Client: The target is a bacterial acyl-CoA-binding protein: MSDLDTRFAKARKDVQQLSMPLSASSRLELYALFRQATEGDIRSNPPRFNDIIGWHRYDARERLKGMAKHDAKEQYIELVNRLKNAETW

The starting nanobody, numbered sequentially, is: EVQLVESGGGLVQAGESLRLSCAASGSIISTGVVGWYRQPPGKQREGVAAIHGEKAIKYAESVKGRFAISKANAKNTVYLQMNSLRPEDTAVYYCKVDTLTEGYWGQGTQVTVSS

This is the structural model for those sequences.
Amino acid sequence: MSDLDTRFAKARKDVQQLSMPLSASSRLELYALFRQATEGDIRSNPPRFNDIIGWHRYDARERLKGMAKHDAKEQYIELVNRLKNAETW
Amino acid sequence: EVQLVESGGGLVQAGESLRLSCAASGSIISTGVVGWYRQPPGKQREGVAAIHGEKAIKYAESVKGRFAISKANAKNTVYLQMNSLRPEDTAVYYCKVDTLTEGYWGQGTQVTVSS
């Protein structure tokens, strides 16, 4: 397992251990980075008209289109570290 | 108390065009899921077109190729260009904006297409 993959796996565990509820925007950003890191670019069409959460998820993933998987892992790790540091203040 | 106000409806003949506008009183057009819905007489409200961000656009199959959704973020306004109108397009048209936390509906504008 690469160093990046180990750090990514740790970040996934760490996000589950945060004591404060995540904001909707933080959850959305974590979701989009995770999917980009594991699956690459979004390939689906926009969701049904009334799937509001799905539309926001789709847009968040669209904005990451073209990002390499390793870059998405690094950004995911950085975001988790920022969230952890906000809790230590 | 964001308000959405639709305009541009009216009575037209089949084959003609109309442009609907939806003006928001707050800066929600740039960040929200913005949609047009319609309710034909005696029928359920149905989605027509939606846009989110710059690239995420969806149309109902019945209007694809005839209708175009667009927005002007600086004016807090979304548009629906309706070309090649048919009697089946007769409905009250509503705009809707859904942020991550709140949903807002306009009051609706009547579009009537005569044959």

Consultant: All structures and binding changes here are computed predictions, unconfirmed by measurement.

Client: The first design mutates the binder from A to S at position 56 and D to G at position 98. A56 rests on target W55 and Y58; D98 touches target I52 and hydrogen-bonds through its backbone to target H56. Does it bind more or less avidly?

Consultant: Less avidly, the predictions suggest. No reliable bound pose emerges, and neither mutation can be blamed individually. The start remains the working design.

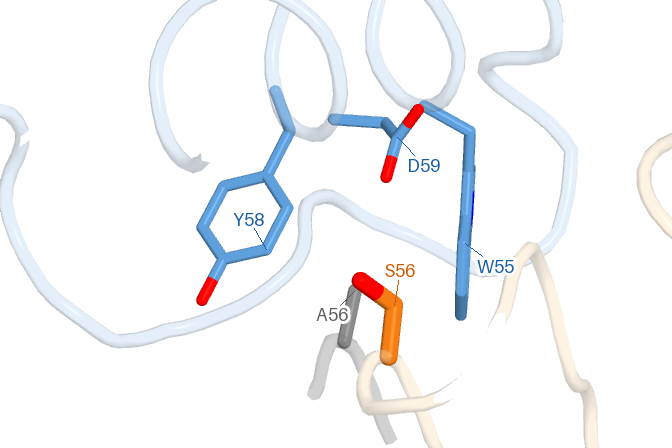
A to S at position 56 near target W55, Y58 and D59, with the old side chain gray, the new orange and target residues blue. The close-ups each come from a single predicted structure, whose polar contacts are dashed; a bond that most other predictions lack is treated as absent in the text.

Client: Is binding enhanced by pairing D to G at position 98 with Y to F at position 59, which grazes target F49?

Consultant: No, predicted binding is greatly diminished, with no dependable pose. Losing a hydroxyl, gaining backbone flexibility, or both could be responsible.

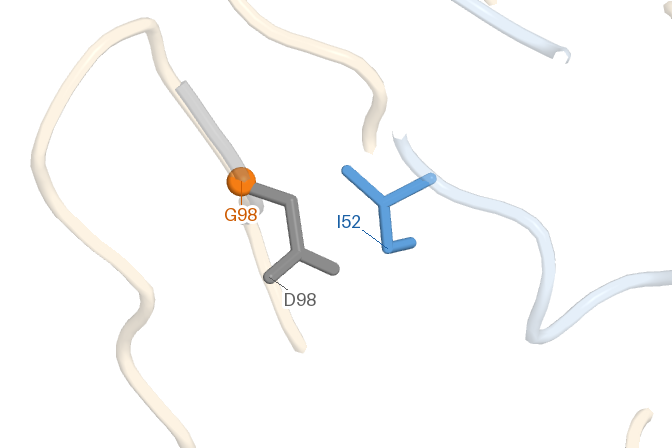
D to G at position 98, laid onto the earlier pose, beside target I52.

Client: L100, in CDR3, nestles against target A24, L28 and H56. Does L to Y at position 100 make the binder stickier?

Consultant: No, far less sticky in the model, and its placement becomes uncertain. A long aromatic side chain may not fit where branched leucine does.

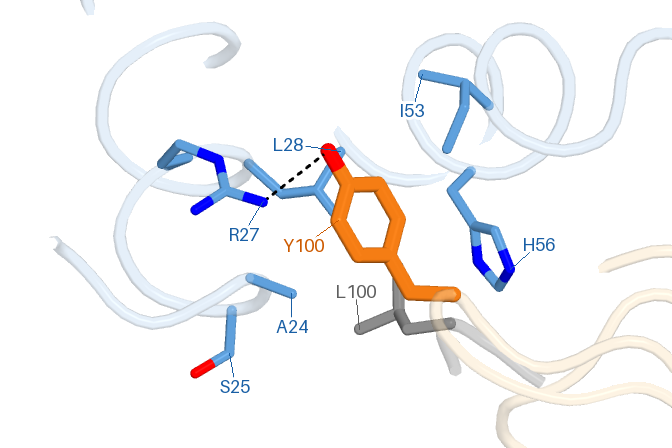
L to Y at position 100 near target A24, L28 and H56.

Client: What is your verdict on G to E at position 53, which skims target D59, plus D to S at position 98, beside target I52?

Consultant: A large predicted hindrance. The pose is unresolved; glutamate might repel the target's acidic D59, but the serine could also contribute.

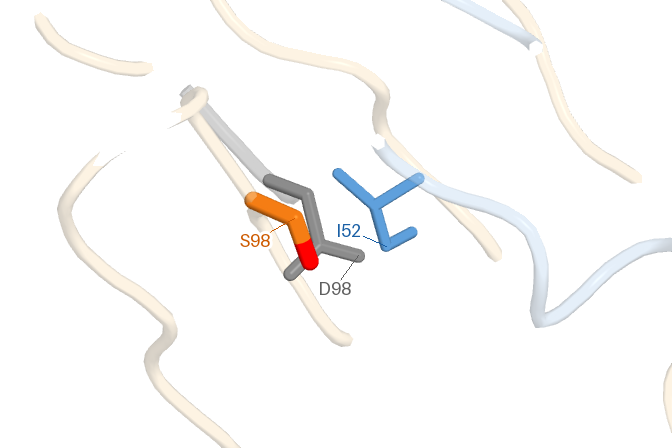
D to S at position 98 beside target I52.

Client: What is expected from D to W at position 98 with L to N at position 100? The old pair touches target I52, A24, L28 and H56.

Consultant: Likely severely impaired relative to the working design, without a credible pose. Tryptophan may crowd the loop, while polar asparagine may replace leucine's greasy contact poorly.

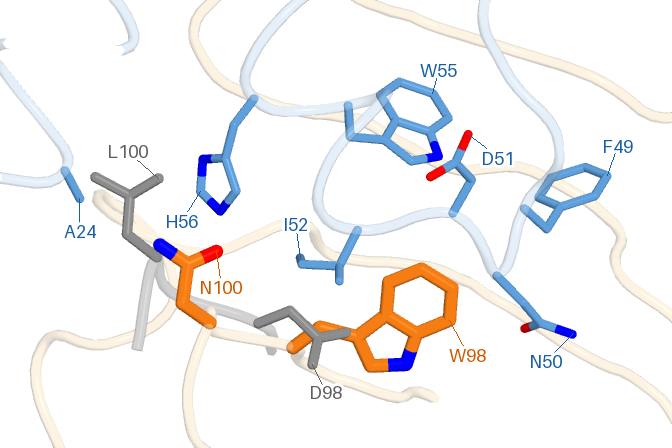
D to W at position 98 and L to N at position 100 near target A24, I52 and H56.

Client: V33, in CDR1, lies against target W55 and H56, and D98 against target I52. Does V to F at position 33 with D to G at position 98 favor binding or disfavor it?

Consultant: Favors it, by prediction, so this becomes the working design. F33 packs against target I52 and W55, and G98 keeps the backbone bond to target H56. Binder K58 trades packing on target P47 for a hydrogen bond to its backbone. Perhaps glycine frees room for the ring to cover nonpolar I52, though neither mutation is isolated.

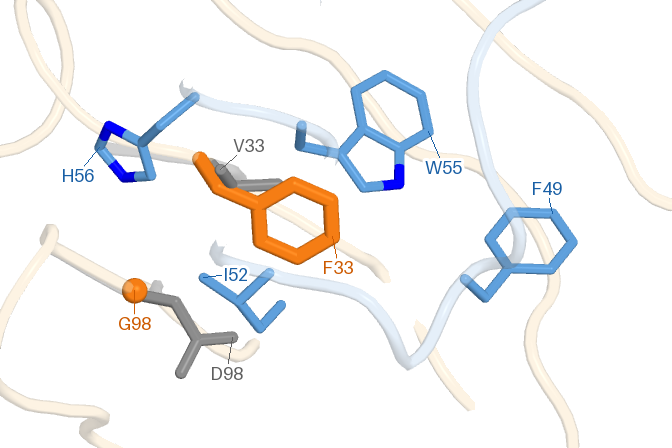
V to F at position 33 and D to G at position 98 near target F49, I52, W55 and H56.

Client: Next come A to Y at position 56, on target W55 and Y58, and G to L at position 98, backbone-bonded to target H56. More or less avid?

Consultant: Much less avid, the model suggests, with no trustworthy pose. Both replace tiny residues with bulky ones, so crowding is plausible at either site.

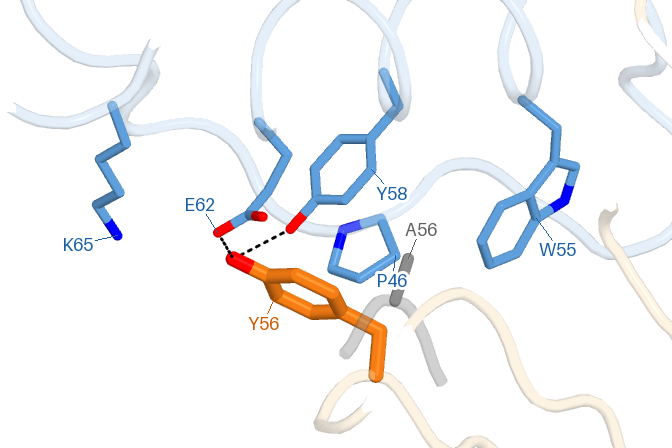
A to Y at position 56 near target W55, Y58 and E62.

Client: F33 covers target I52 and W55, and T101 brushes target A24. Is binding enhanced by F to L at position 33 with T to S at position 101?

Consultant: No, computed binding is sharply diminished and the pose is unclear. Leucine may not replace the flat ring's packing, though serine's share is unknown.

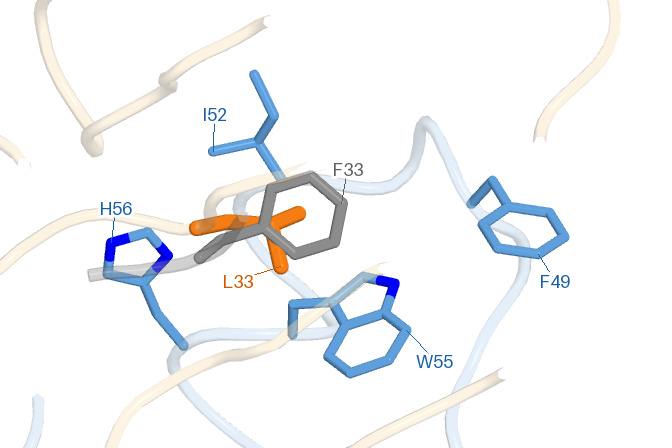
F to L at position 33 near target I52 and W55.

Client: Does L to E at position 100, against target A24, L28 and H56, make it stickier?

Consultant: No, it is predicted to be far less sticky, without a settled pose. Stripping water from a charge to put it on this largely nonpolar patch is probably costly.

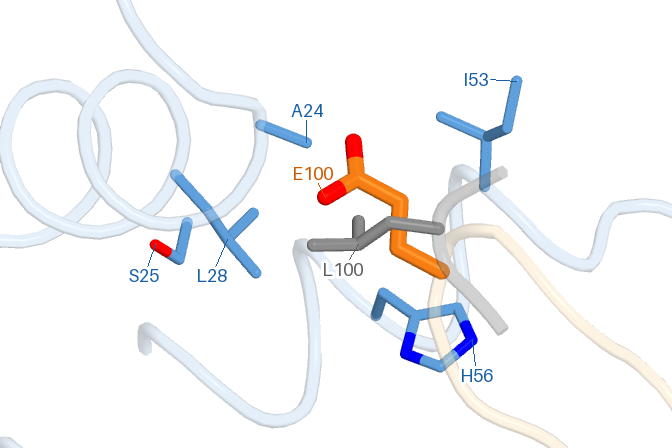
L to E at position 100 near target A24, L28 and H56.

Client: A50, in CDR2, meets target F49 and W55. Is A to W at position 50 a help, a hindrance or neither?

Consultant: A major hindrance in the predictions, which find no convincing pose. Alanine's methyl already reaches both target rings, so tryptophan probably has no room.

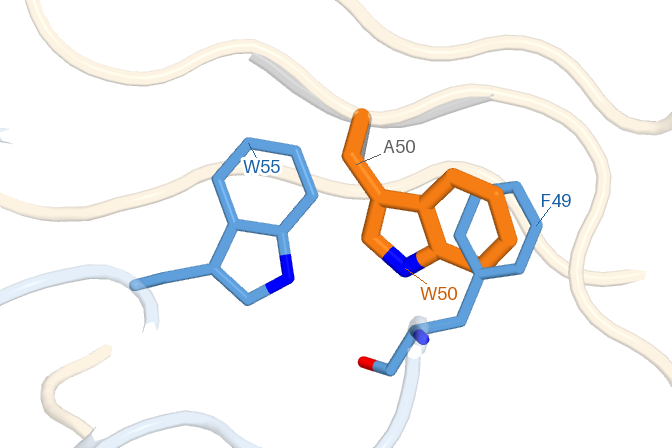
A to W at position 50, overlaid on the earlier pose, by target F49 and W55.

Client: What do you expect from F to L at position 33, on target I52 and W55, with L to I at position 100, on target A24, L28 and H56?

Consultant: Likely badly impaired against the working design, with no firm placement. Both sites stay hydrophobic, which suggests shape matters at one or both.

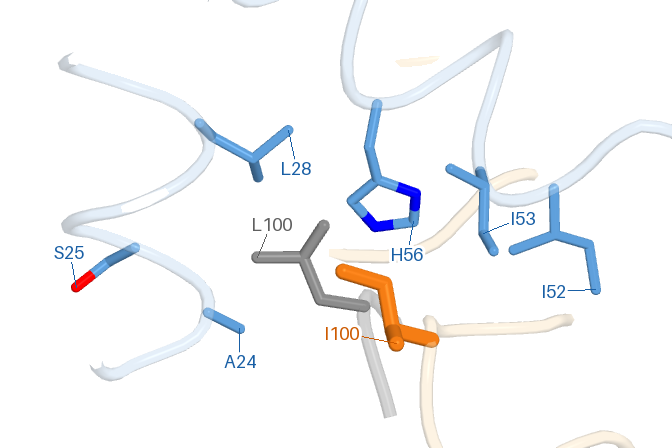
L to I at position 100 near target A24, L28 and H56.

Client: Does F to N at position 33 with T to L at position 101 favor binding? These give up the ring on target I52 and W55 and a glancing contact with target A24.

Consultant: The model strongly disfavors it and offers no reliable pose. A small amide probably covers those nonpolar residues poorly, although the leucine may also matter.

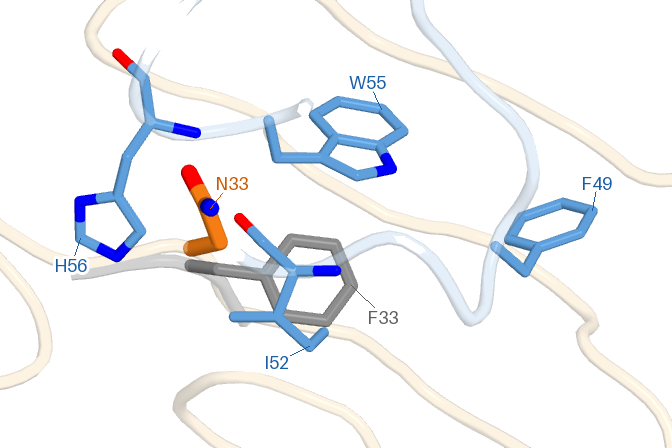
F to N at position 33, placed on the earlier pose, near target I52 and W55.

Client: T99 only skirts target I52 and H56. After T to I at position 99, is binding more or less avid?

Consultant: Far less avid, by prediction, and the pose is uncertain. Such faint contacts don't explain it; threonine may help shape the loop between binder G98 and L100.

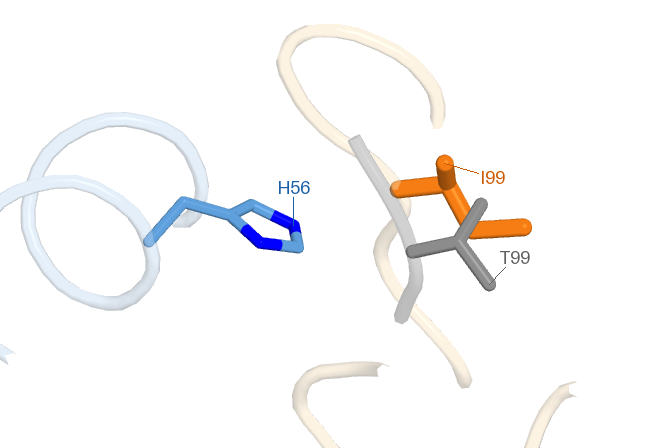
T to I at position 99 near target H56.

Client: K58 lies along target F49 and W55 and bonds to target P47's backbone; G98 bonds to target H56. Is binding enhanced by K to Y at position 58 with G to N at position 98?

Consultant: No, expected binding is greatly diminished, with no clear pose. Tyrosine may be unable to mimic lysine's flexible reach, or asparagine may crowd binder F33.

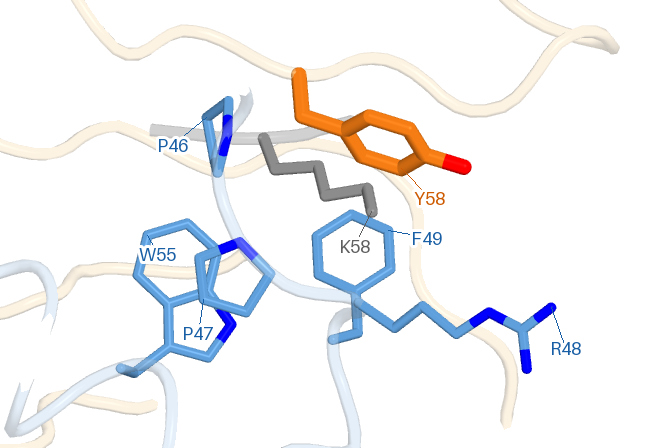
K to Y at position 58 near target P47, F49 and W55.

Client: T31 lightly touches target H56, as Y59 does target F49. Do T to S at position 31 and Y to W at position 59 make it stickier?

Consultant: No, much less sticky as modelled, without a dependable pose. Those marginal contacts leave the drop unexplained.

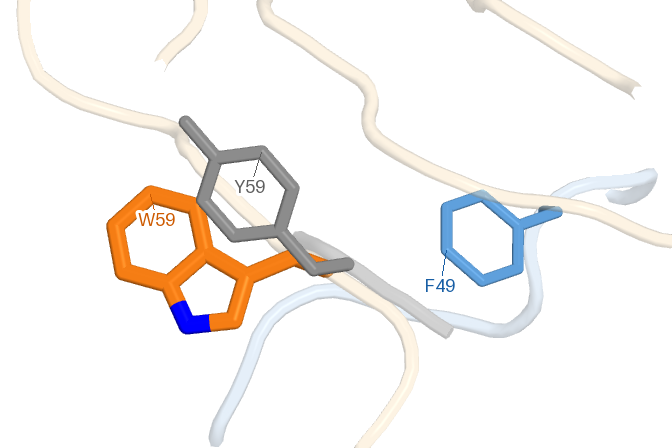
Y to W at position 59 beside target F49.

Client: Your verdict on F to W at position 33 alone, replacing the ring on target I52 and W55?

Consultant: A large hindrance, the predictions say, and no pose is secure. Being aromatic is apparently not enough: the double ring may overfill the space.

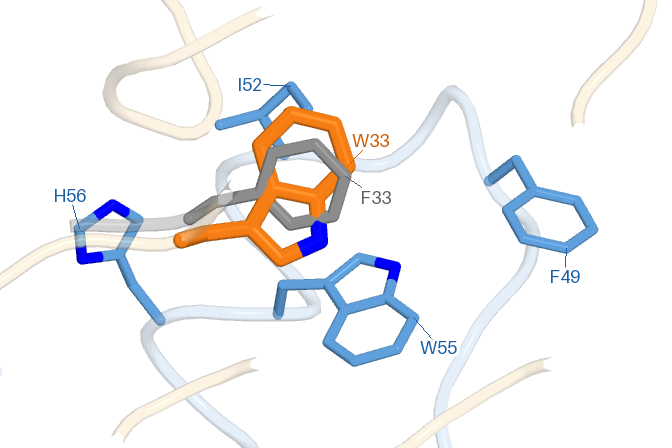
F to W at position 33, superimposed on the earlier pose, near target I52 and W55.

Client: I51 grazes target W55, while L100 contacts target A24, L28 and H56. What is expected from I to L at position 51 with L to I at position 100?

Consultant: Likely heavily impaired relative to the working design, with the pose unresolved. Only branching changes, which could disturb either CDR2's support or the fit at position 100.

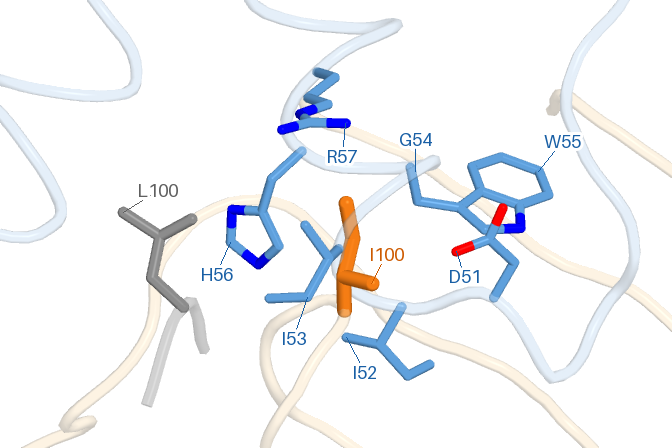
L to I at position 100, set on the earlier pose, near target I52, I53 and H56.

Client: G32, in CDR1, just reaches target H56. Does G to S at position 32 favor binding or disfavor it?

Consultant: Favors it in the model, and it joins the working design. S32 still only brushes target H56, but binder K96 now packs against target I52. Serine may steady the loop carrying F33; its own contacts don't explain the gain.

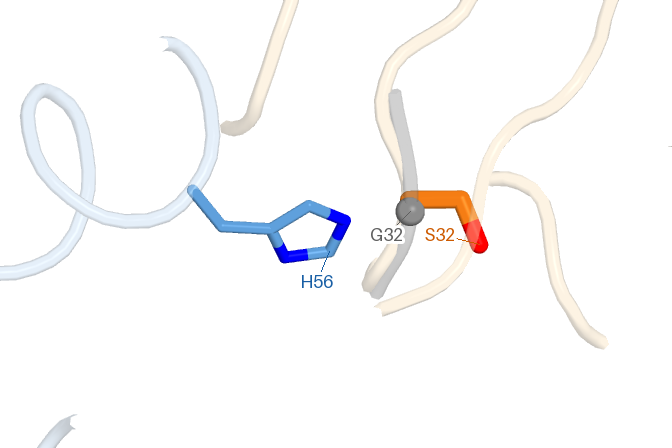
G to S at position 32 near target H56.

Client: H52 touches target W55, H56 and D59, hydrogen-bonding to that H56; A56 rests on target W55 and Y58. After H to A at position 52 and A to S at position 56, is binding more or less avid?

Consultant: More avid, the predictions suggest, so both are kept. A52 touches only target D59, while S56 packs against target Y58 and D59 and hydrogen-bonds to the latter. Binder K96 loses its contact with target I52. Removing histidine may let the serine hydroxyl reach the carboxylate. The same serine featured in a weaker design earlier, so context probably matters.

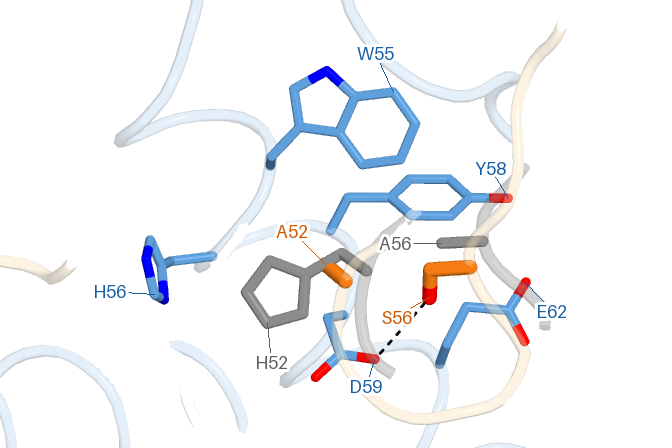
H to A at position 52 and A to S at position 56 near target W55, H56, Y58 and D59.

Client: Which design is best overall?

Consultant: That one, carrying S32, F33, A52, S56 and G98. It has a confidently modelled interface and far better predicted binding than the start: EVQLVESGGGLVQAGESLRLSCAASGSIISTSFVGWYRQPPGKQREGVAAIAGEKSIKYAESVKGRFAISKANAKNTVYLQMNSLRPEDTAVYYCKVGTLTEGYWGQGTQVTVSS

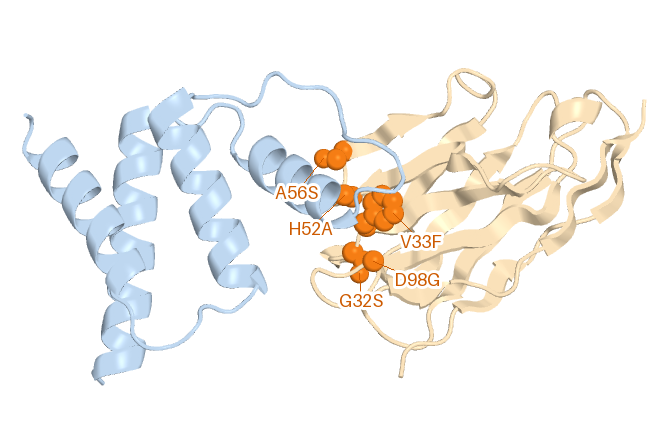
The final complex, target pale blue and binder pale orange, with side chains that differ from the start as orange spheres.

Client: What does this target want from a binder?

Consultant: The predictions favor closely fitted nonpolar packing around target F49, I52 and W55: phenylalanine at binder position 33, small alanine at 50, and lysine at 58, whose chain lies along the rings while it bonds to target P47's backbone. Binder Y37, never varied, packs on target F49 and bonds to its backbone.

In CDR3, they favor glycine at 98 alongside F33, bonding to target H56, threonine at 99, and leucine at 100 against target A24, S25, L28 and H56. Near target D59, they favor alanine at binder position 52 paired with a serine hydrogen-bond donor at 56. Serine at 32 seems to help indirectly.

They argue against tryptophan at 33 or 50, tyrosine or glutamate at 100, and isoleucine at 99. Even conservative substitutions often fare poorly, though many come in pairs, leaving the responsible mutation uncertain.